Against a face built from packed helices, a binder has to cover greasy and aromatic side chains without stranding the charged ones between them. Here the target is the flagellar FliJ protein from Burkholderiales, and the site mixes both kinds closely: L42, L76 and A79 are greasy, Y45 and F72 aromatic, E48 acidic, R52 and R75 basic, with H68 and H69 nearby. The binder is an antibody Fv. I write H: for its heavy chain and L: for its light chain, numbered straight along each sequence; residues without a prefix are the target's. Structures and outcomes here all come from a prediction model, not from measurement, and real binding may differ.

Target sequence: MADLRGILLAIDLATRQRDEYAKTVARAQRTVLHAQSQMDALTGYAGETDQRWLGAGASQLSVELMRHHYQFMDRLQAAIALQTQAIANAQRQVELVTKTLLQAEHRLAGLKQVLASRQLTALKQQQLREQRLTDEMASIMHARRQAASLIGESP
Starting binder, heavy then light chain: VH: QVQLVQSGAEVKKPGSSVKVSCKASGGTFGVTLISWVRQAPGQGLEWMGGIIPLLGFTNYAQKFQGRVTITADESTSTAYMELSSLRSEDTAVYYCARGTWSGGGWRMDVWGKGTTVTVSS VL: QSVLTQPPSVSAAPGQKVTISCSGSSSNIGDRGVSWYQQLPGTAPKLLIYDDNKRPSGIPDRFSGSKSGTSATLGITGLQTGDEADYYCGTEGDPMSLKNVFGGGTKLTVL

This is the structural model for those sequences.
Amino acid sequence: MADLRGILLAIDLATRQRDEYAKTVARAQRTVLHAQSQMDALTGYAGETDQRWLGAGASQLSVELMRHHYQFMDRLQAAIALQTQAIANAQRQVELVTKTLLQAEHRLAGLKQVLASRQLTALKQQQLREQRLTDEMASIMHARRQAASLIGESP
Amino acid sequence: QVQLVQSGAEVKKPGSSVKVSCKASGGTFGVTLISWVRQAPGQGLEWMGGIIPLLGFTNYAQKFQGRVTITADESTSTAYMELSSLRSEDTAVYYCARGTWSGGGWRMDVWGKGTTVTVSS
Amino acid sequence: QSVLTQPPSVSAAPGQKVTISCSGSSSNIGDRGVSWYQQLPGTAPKLLIYDDNKRPSGIPDRFSGSKSGTSATLGITGLQTGDEADYYCGTEGDPMSLKNVFGGGTKLTVL
């Protein structure tokens, strides 16, 4: 009984730690999704701007419009480069915290297996004890019947 | 669900400056256009300029070039418009509006309630 | 004078249909998506129509938009007294210059 109390406490603590790592993984995954969403917007802007620029023809563009185009594309390219690195960093973080979660899950699974083994052993011991008591009672009842037959000879 | 909350009304003297804020709540801020549009009493809508906060990219209407400065702070999701050397004809309601990308341009889908700036001596 | 030309006013009775025109050129309406805005008295403009004929969520289908060449039209059916407002056409903000172009506005009176 004391052994089960200790293992149950260890399982409770391991479960709480596993749950905290799971929350950390979820936050890391949301960071990747957010960064990817921003990249999708940036690359969409880049692609659509290129199509419009290619269709405009250079002879119809003012110096001011060309300056604004180059400024926009320059900043857009810089933002895409930074976002590419941000996504890679966020993905790396997911990998790191996922390894920690898996380690916590393996520890919890091991503790649960120990609990199950101890519960099975306790059940088998209880069943053996009940069988011995049943056998002993049958033996006592048989001895009492033999004793009664020897005394109550009839006829 | 996206809202643009603008700073309160201001009364200014000619020659001074005003800085109006526009805080975005709910939704994305960085990869959108924040435009400033003003409306003088009894007049129509007049585009002043805009910024794409994540890119730090700005442009201004020629009429206001040299007097207007538009900035943004991504950490607070707030854009600012500062108009200097105020004149009585700058008396107007100043709106901020959010533009989202719609495949061929910036769709102005959310507008602030406006900030009244009165310039009087 | 506005780059986009709108009639200064239009009027119609409740329940009727009205149209508001917006005339531009090949360099604006002909080249970019058209938006329409409603400005109720004392309030900020509100987007009614974008990309020539699309309605944002929450805008009833009695508001419609169309474009032909360098002209755009806002249609309003089933007029209500609450539709009294100023209506502006405009282009979407230019991808690179960020610039919006607005019409001069049309005052709708519901009689």

The model can't settle how the starting binder sits on the target, so the old contacts are unknown for now, and reasons are looser than usual. The first design combines H:L55G+H:N59H in CDR-H2, H:W106V in CDR-H3 and L:M96W in CDR-L3. After these four replacements, the binder is predicted to bind more loosely. The new pose is equally unsettled. Glycine at H:55 gives up a greasy side chain, which may be part of the cost, but nothing separates the four.

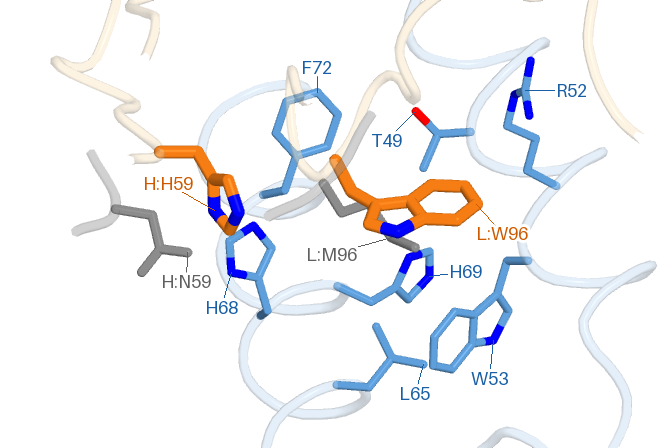
Close-up of L:M96W and H:N59H, old side chains gray, new ones orange, and target residues including T49, R52, H68 and F72 blue. Here and below, any dashes link polar atoms that lie close in one sampled model; some don't hold up in repeat predictions, and the text doesn't count them.

The starting binder is still the best design so far. The next design takes H:V31L in CDR-H1, H:F57E in CDR-H2, H:W106M in CDR-H3 and L:P95W in CDR-L3, again with no reliable contacts for the old residues. Binder against the target: a predicted regression from the running best. The placement stays unclear. Glutamate at H:57 swaps an aromatic ring for a charge, a plausible but unproven reason.

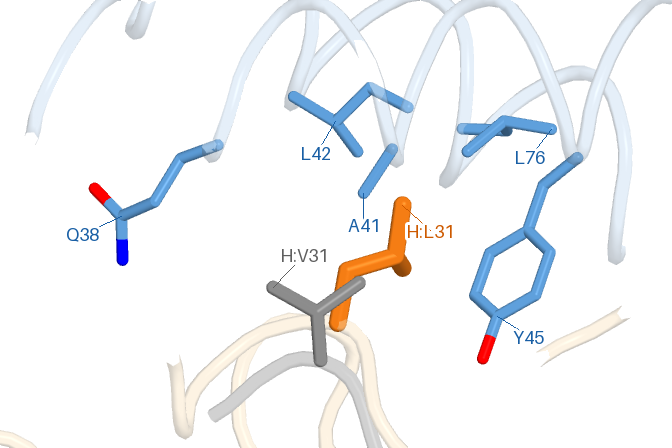
Close-up of H:V31L with the target's Q38, A41, L42, Y45 and L76.

Back on the starting binder, H:G56Y puts a large aromatic side chain in CDR-H2, while L:D94G takes an acidic one out of CDR-L3. What either old residue touches is unresolved. By the model's reckoning, the H:G56Y+L:D94G variant is a weaker binder than the running best. No trustworthy contacts appear. Losing a negative charge may hurt at a site that contains arginines, though the tyrosine could equally be to blame.

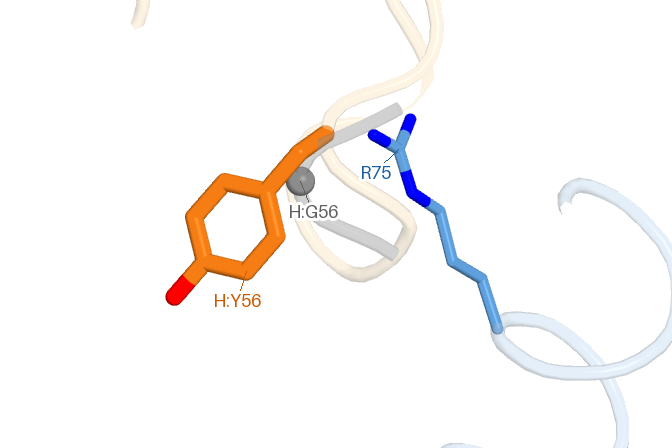
Close-up of H:G56Y with the target's R75.

Next, also from the starting binder, come H:L54T+H:L55Y, neighbors in CDR-H2, and L:D31S in CDR-L1. The old contacts remain unknown. Against the target, this form is predicted to perform worse than the running best. The new pose is no clearer. Threonine is smaller and more polar than leucine, so H:54 may have lost useful greasy surface, but the three replacements can't be told apart.

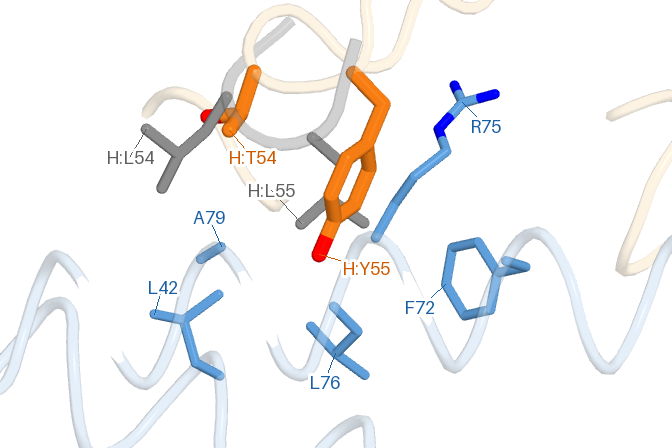
Close-up of H:L55Y and H:L54T with the target's L42, F72, R75, L76 and A79.

Three adjacent CDR-H2 positions change together in the next design: H:L55S+H:G56N+H:F57Y. The starting binder is again the parent, and its contacts there can't be read. After these replacements, the binder is expected to bind more loosely. The contacts stay unreadable too. Serine at H:55 trades grease for a small polar group, which may matter; the result says nothing separate about H:N56 or H:Y57.

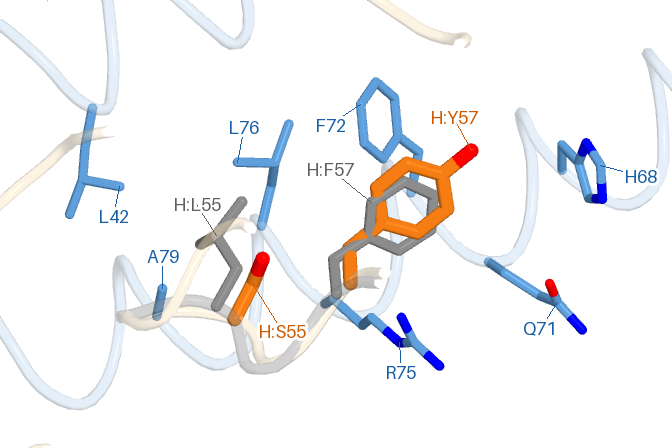
Close-up of H:L55S and H:F57Y with the target's H68, Q71, F72, R75 and L76 among the residues drawn.

Now H:I52R+H:F57W+H:N59A in CDR-H2 join H:G103R in CDR-H3, on the same starting binder and with the same blank where old contacts should be. Binder against the target: a regression from the running best, as predicted. No dependable pose emerges. Two added positive charges may sit poorly at a site with arginines of its own, but that is a guess from charge alone.

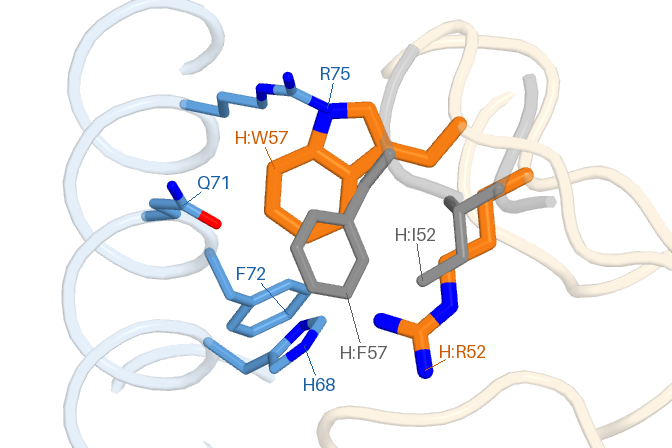
Close-up of H:F57W and H:I52R with the target's H68, Q71, F72 and R75.

The next design makes two replacements in the starting binder: H:G56N in CDR-H2 and H:W101L in CDR-H3. Neither old residue has a readable contact. By the model's reckoning, the H:G56N+H:W101L variant is a far stronger binder than the running best. The pose now resolves: the backbone of H:N56 hydrogen-bonds to R75, and H:L101 lies against Y45 and E48. Leucine's greasy side chain may suit the ring of Y45, but the credit can't be divided. H:N56 also appeared in the earlier H:L55S design, which did worse, so it isn't a sure gain in any company. Both replacements carry forward.

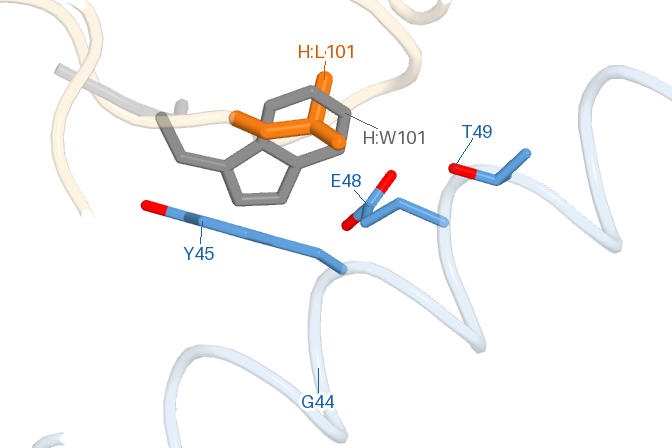
Close-up of H:W101L with the target's G44, Y45, E48 and T49.

With a readable pose, old contacts mean something. H:V31I, H:L55Q and H:L101Y go in together. H:V31 touches Q38, A41 and L42 and makes a backbone hydrogen bond to Y45; H:L55 covers F72, R75, L76 and A79, with a backbone hydrogen bond to R75; H:L101 meets Y45 and E48. Against the target, this form is predicted to perform far worse than the running best. The model loses its confident placement, so the new contacts are unknown. The polar amide of H:Q55 may be a poor match for that greasy patch, though the other two changes remain suspects.

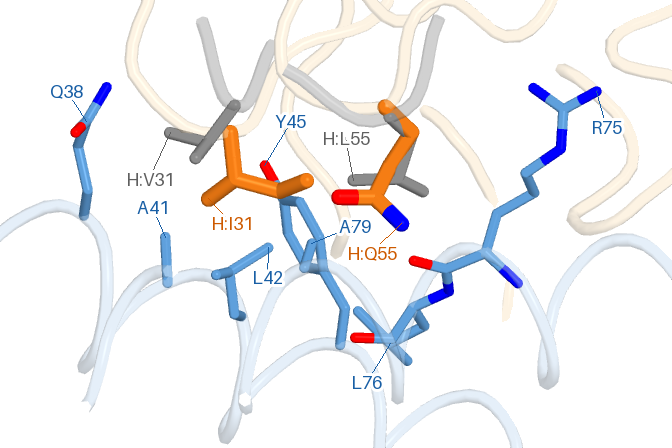
Close-up of H:L55Q and H:V31I, laid onto the earlier design's pose, with target residues including Q38, L42, Y45, R75 and L76.

The best design so far still carries H:N56 and H:L101. Onto it go H:L54T in CDR-H2, H:S102A in CDR-H3 and L:S97L in CDR-L3. H:L54 rests on L42, H:S102 has only a marginal contact with E48, and L:S97 sits against H68. After these replacements, the binder is predicted to bind more loosely. H:T54 and H:A102 keep no lasting contact, and L:L97 moves from H68 to L65. A smaller, more polar H:54 may simply cover L42 less well.

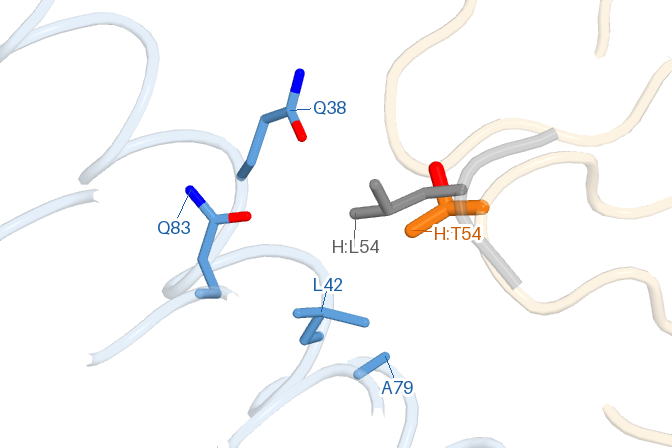
Close-up of H:L54T with the target's Q38, L42, A79 and Q83.

From the same parent, H:T32I changes CDR-H1 and L:D94G returns in CDR-L3. H:T32 has a slight contact with Y45, while L:D94 forms a salt bridge with R52. Binder against the target: a large predicted regression from the running best. Both contacts go, and so does the one between the unchanged L:S97 and H68. Removing the acid that pairs with R52 is a likely contributor, but H:I32 may share the blame.

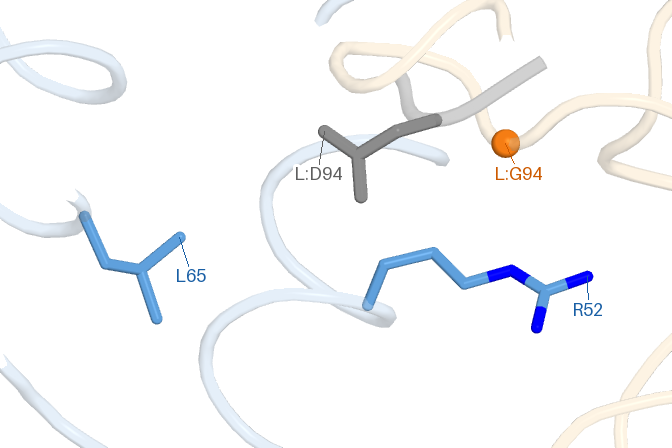
Close-up of L:D94G with the target's R52 and L65.

Next are H:T28S in CDR-H1 and H:L101Y in CDR-H3. H:T28 makes a faint contact with S37, and H:L101 rests on Y45 and E48. By the model's reckoning, the H:T28S+H:L101Y variant is a far weaker binder than the running best. Yet H:Y101 keeps both neighbors and adds a hydrogen bond to E48, and H:F57 gains contact with H68 and R75. H:S28 loses its touch on S37, and L:S97 leaves H68. Those losses look too small to explain the size of the drop.

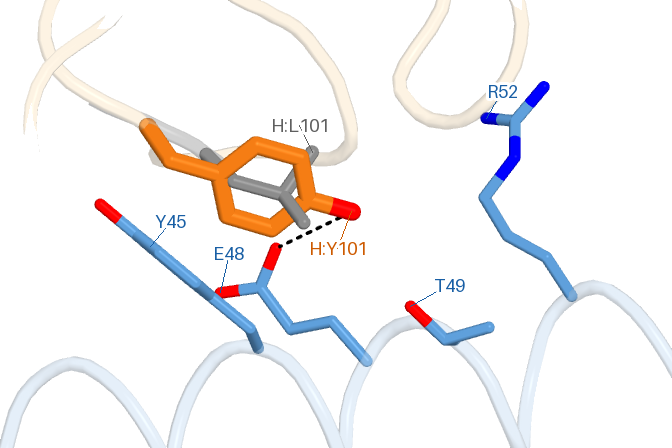
Close-up of H:L101Y with the target's Y45, E48, T49 and R52.

CDR-H2 takes all three replacements in the next design: H:L54M+H:N56D+H:F57Y. H:L54 covers L42, the backbone of H:N56 hydrogen-bonds to R75, and H:F57 lies on Q71 and F72. Against the target, this form is predicted to perform better than the running best. H:M54 now reaches Q38 as well as L42, while H:D56 and H:Y57 keep the contacts of their predecessors. Methionine's longer greasy side chain may help, though no variant isolates it. All three carry forward alongside H:L101.

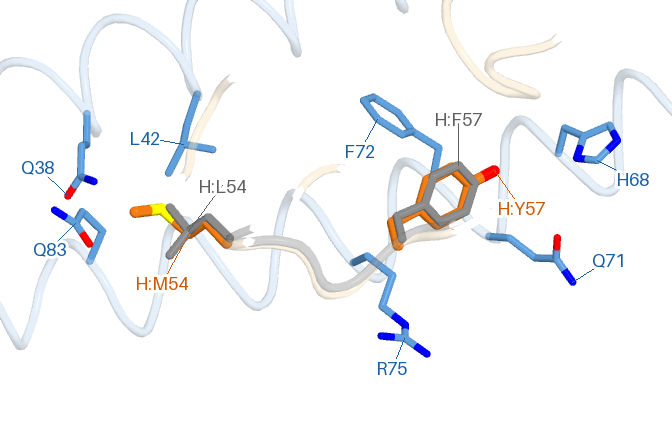
Close-up of H:F57Y and H:L54M with target residues including Q38, L42, H68, Q71 and F72.

On this new parent, two CDR-L3 neighbors change: L:P95I+L:M96L. L:P95 touches R52, and L:M96 spans T49, H68, H69 and F72. After these replacements, the binder is predicted to bind about as before. L:I95 adds E48 to R52, but L:L96 keeps only H69 and F72. Elsewhere, H:G103 loses a backbone hydrogen bond to E48, L:D31 its salt bridge with R52, and L:S97 its contact with H68. Greasy side chains replace greasy ones, which may be why the prediction hardly moves. The parent remains the best design so far.

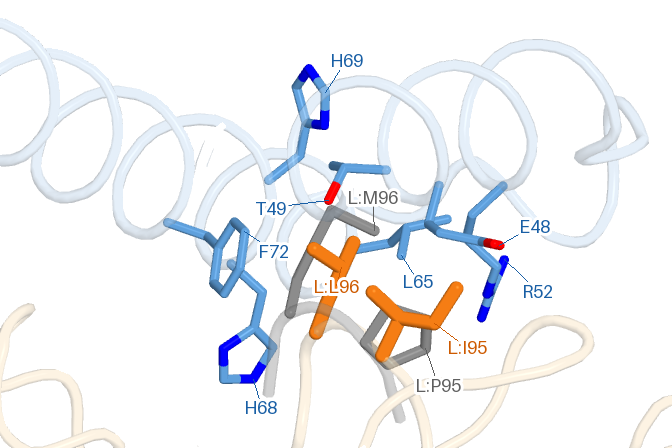
Close-up of L:M96L and L:P95I with target residues including E48, T49, R52, H68 and F72.

Three aspartates come next: H:M54D+H:L55D in CDR-H2 and H:T100D in CDR-H3. H:M54 covers Q38 and L42, H:L55 covers F72, R75 and L76 with a backbone hydrogen bond to R75, and H:T100 just reaches Y45. Binder against the target: a large regression from the running best, by prediction. The confident pose disappears, so there are no new contacts to read. Negative charges facing L42 and F72 probably cost greasy cover, even with R75 close by.

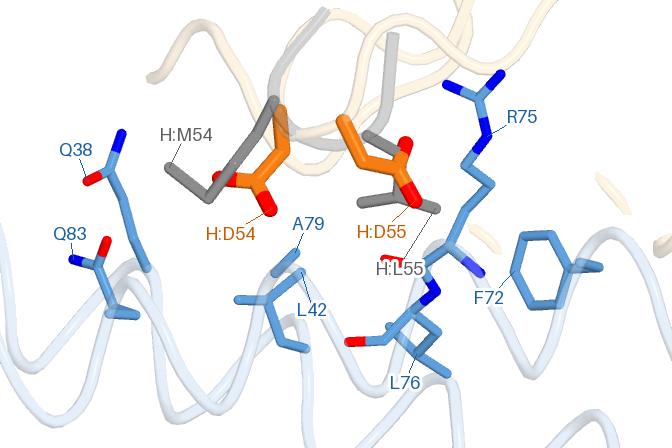
Close-up of H:L55D and H:M54D, laid onto the earlier design's pose, with target residues including Q38, L42, F72, R75 and L76.

The same parent now takes H:Y57H in CDR-H2, H:G104Y in CDR-H3 and L:S97G in CDR-L3. H:Y57 lies on Q71 and F72, the backbone of H:G104 hydrogen-bonds to E48, and L:S97 sits on H68. By the model's reckoning, this variant is a far weaker binder than the running best. H:H57 keeps only F72, the backbone of H:Y104 bonds to R52 instead, and L:G97 touches nothing steadily. H:G103, L:D31 and L:P95 also lose contacts with E48 or R52. With no side chain, L:G97 can't cover H68, one likely loss among several.

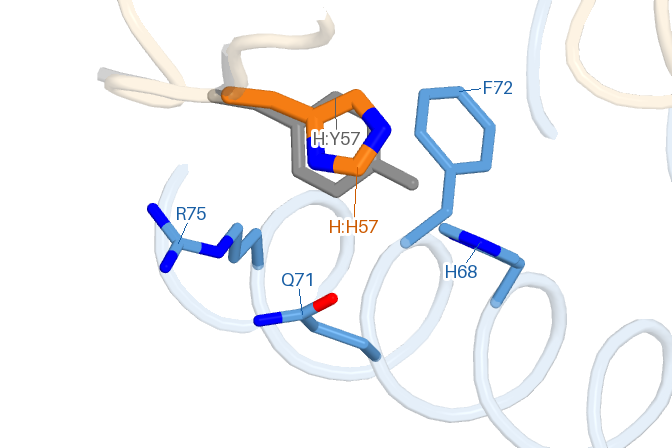
Close-up of H:Y57H with the target's H68, Q71, F72 and R75.

Another four go onto that parent: H:T28N in CDR-H1, H:L101W+H:G105F in CDR-H3 and L:S97T in CDR-L3. H:T28 lightly touches H34 and S37, H:L101 rests on Y45 and E48, H:G105 has no steady contact, and L:S97 sits on H68. Against the target, this form is predicted to perform better than the running best. H:N28 hydrogen-bonds to S37, H:W101 keeps its neighbors and gains a hydrogen bond to E48, H:F105 covers R52, and L:T97 stays on H68. In exchange, H:G103 loses its bond to E48, and L:D94 and L:P95 let go of R52. The new contacts may outweigh the lost ones, but the four can't be ranked. All four carry forward.

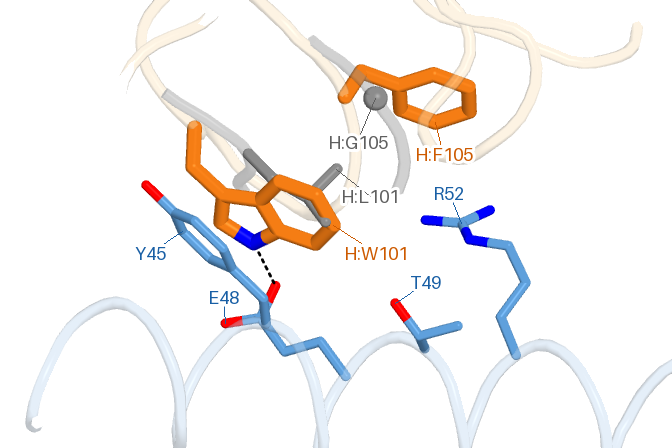
Close-up of H:L101W and H:G105F with the target's Y45, E48, T49 and R52.

That design is the best overall, predicted to bind far more tightly than the starting binder, with moderate confidence in its pose. Relative to the start it carries H:T28N+H:L54M+H:G56D+H:F57Y+H:G105F+L:S97T; H:101 is back to its original tryptophan.

Final heavy and light chains: VH: QVQLVQSGAEVKKPGSSVKVSCKASGGNFGVTLISWVRQAPGQGLEWMGGIIPMLDYTNYAQKFQGRVTITADESTSTAYMELSSLRSEDTAVYYCARGTWSGGFWRMDVWGKGTTVTVSS VL: QSVLTQPPSVSAAPGQKVTISCSGSSSNIGDRGVSWYQQLPGTAPKLLIYDDNKRPSGIPDRFSGSKSGTSATLGITGLQTGDEADYYCGTEGDPMTLKNVFGGGTKLTVL

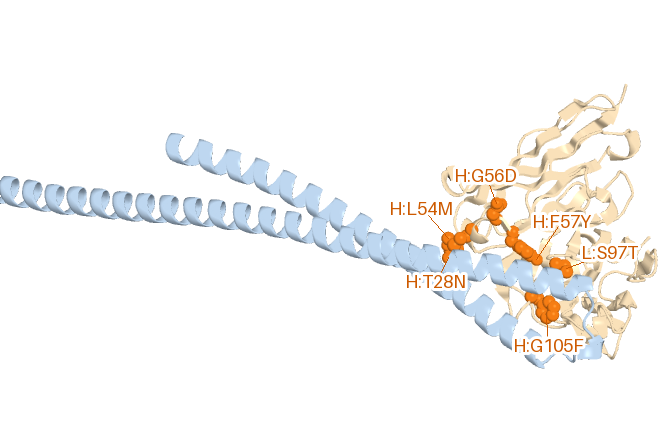
The whole final complex, target pale blue and binder pale orange, with the side chains that differ from the start as orange spheres.

So what does this target want from a binder? The predictions favor a greasy center in CDR-H2. Keep leucine at H:55, over F72, R75 and L76: glycine, serine, tyrosine, glutamine and aspartate all appear in weaker designs, though never alone. At H:54, a long greasy side chain suits Q38 and L42; threonine and aspartate both turn up in losing sets. H:57 favors an aromatic ring on Q71 and F72, and in the final model H:Y57 also hydrogen-bonds to the backbone of H68. Tyrosine there both loses and wins depending on its partners, so the ring isn't enough by itself. H:56 holds R75 through its backbone, with aspartate in the final design.

In CDR-H1, keep valine at H:31 against Q38, A41 and L42, since leucine and isoleucine fare worse in company. Asparagine at H:28 looks useful for reaching S37. In CDR-H3, H:101 accepts leucine or tryptophan beside Y45 and E48, while tyrosine sits in two much weaker designs despite good contacts in one. Keep tryptophan at H:106, on Y45, and glycine at H:104, whose backbone bonds to E48. Phenylalanine at H:105 offers cover for R52.

On the light chain, a greasy side chain at L:96 spans H68, H69 and F72, with methionine or leucine predicted about equal. A small side chain with a hydroxyl suits L:97 against H68; glycine and leucine come with losses. An acid at L:94 can pair with R52, and removing it accompanies two weaker designs, yet the final design does without that salt bridge. Above all, avoid placing charge or extra polarity over L42 and F72, and treat each of these preferences as provisional, because every design changed several positions at once.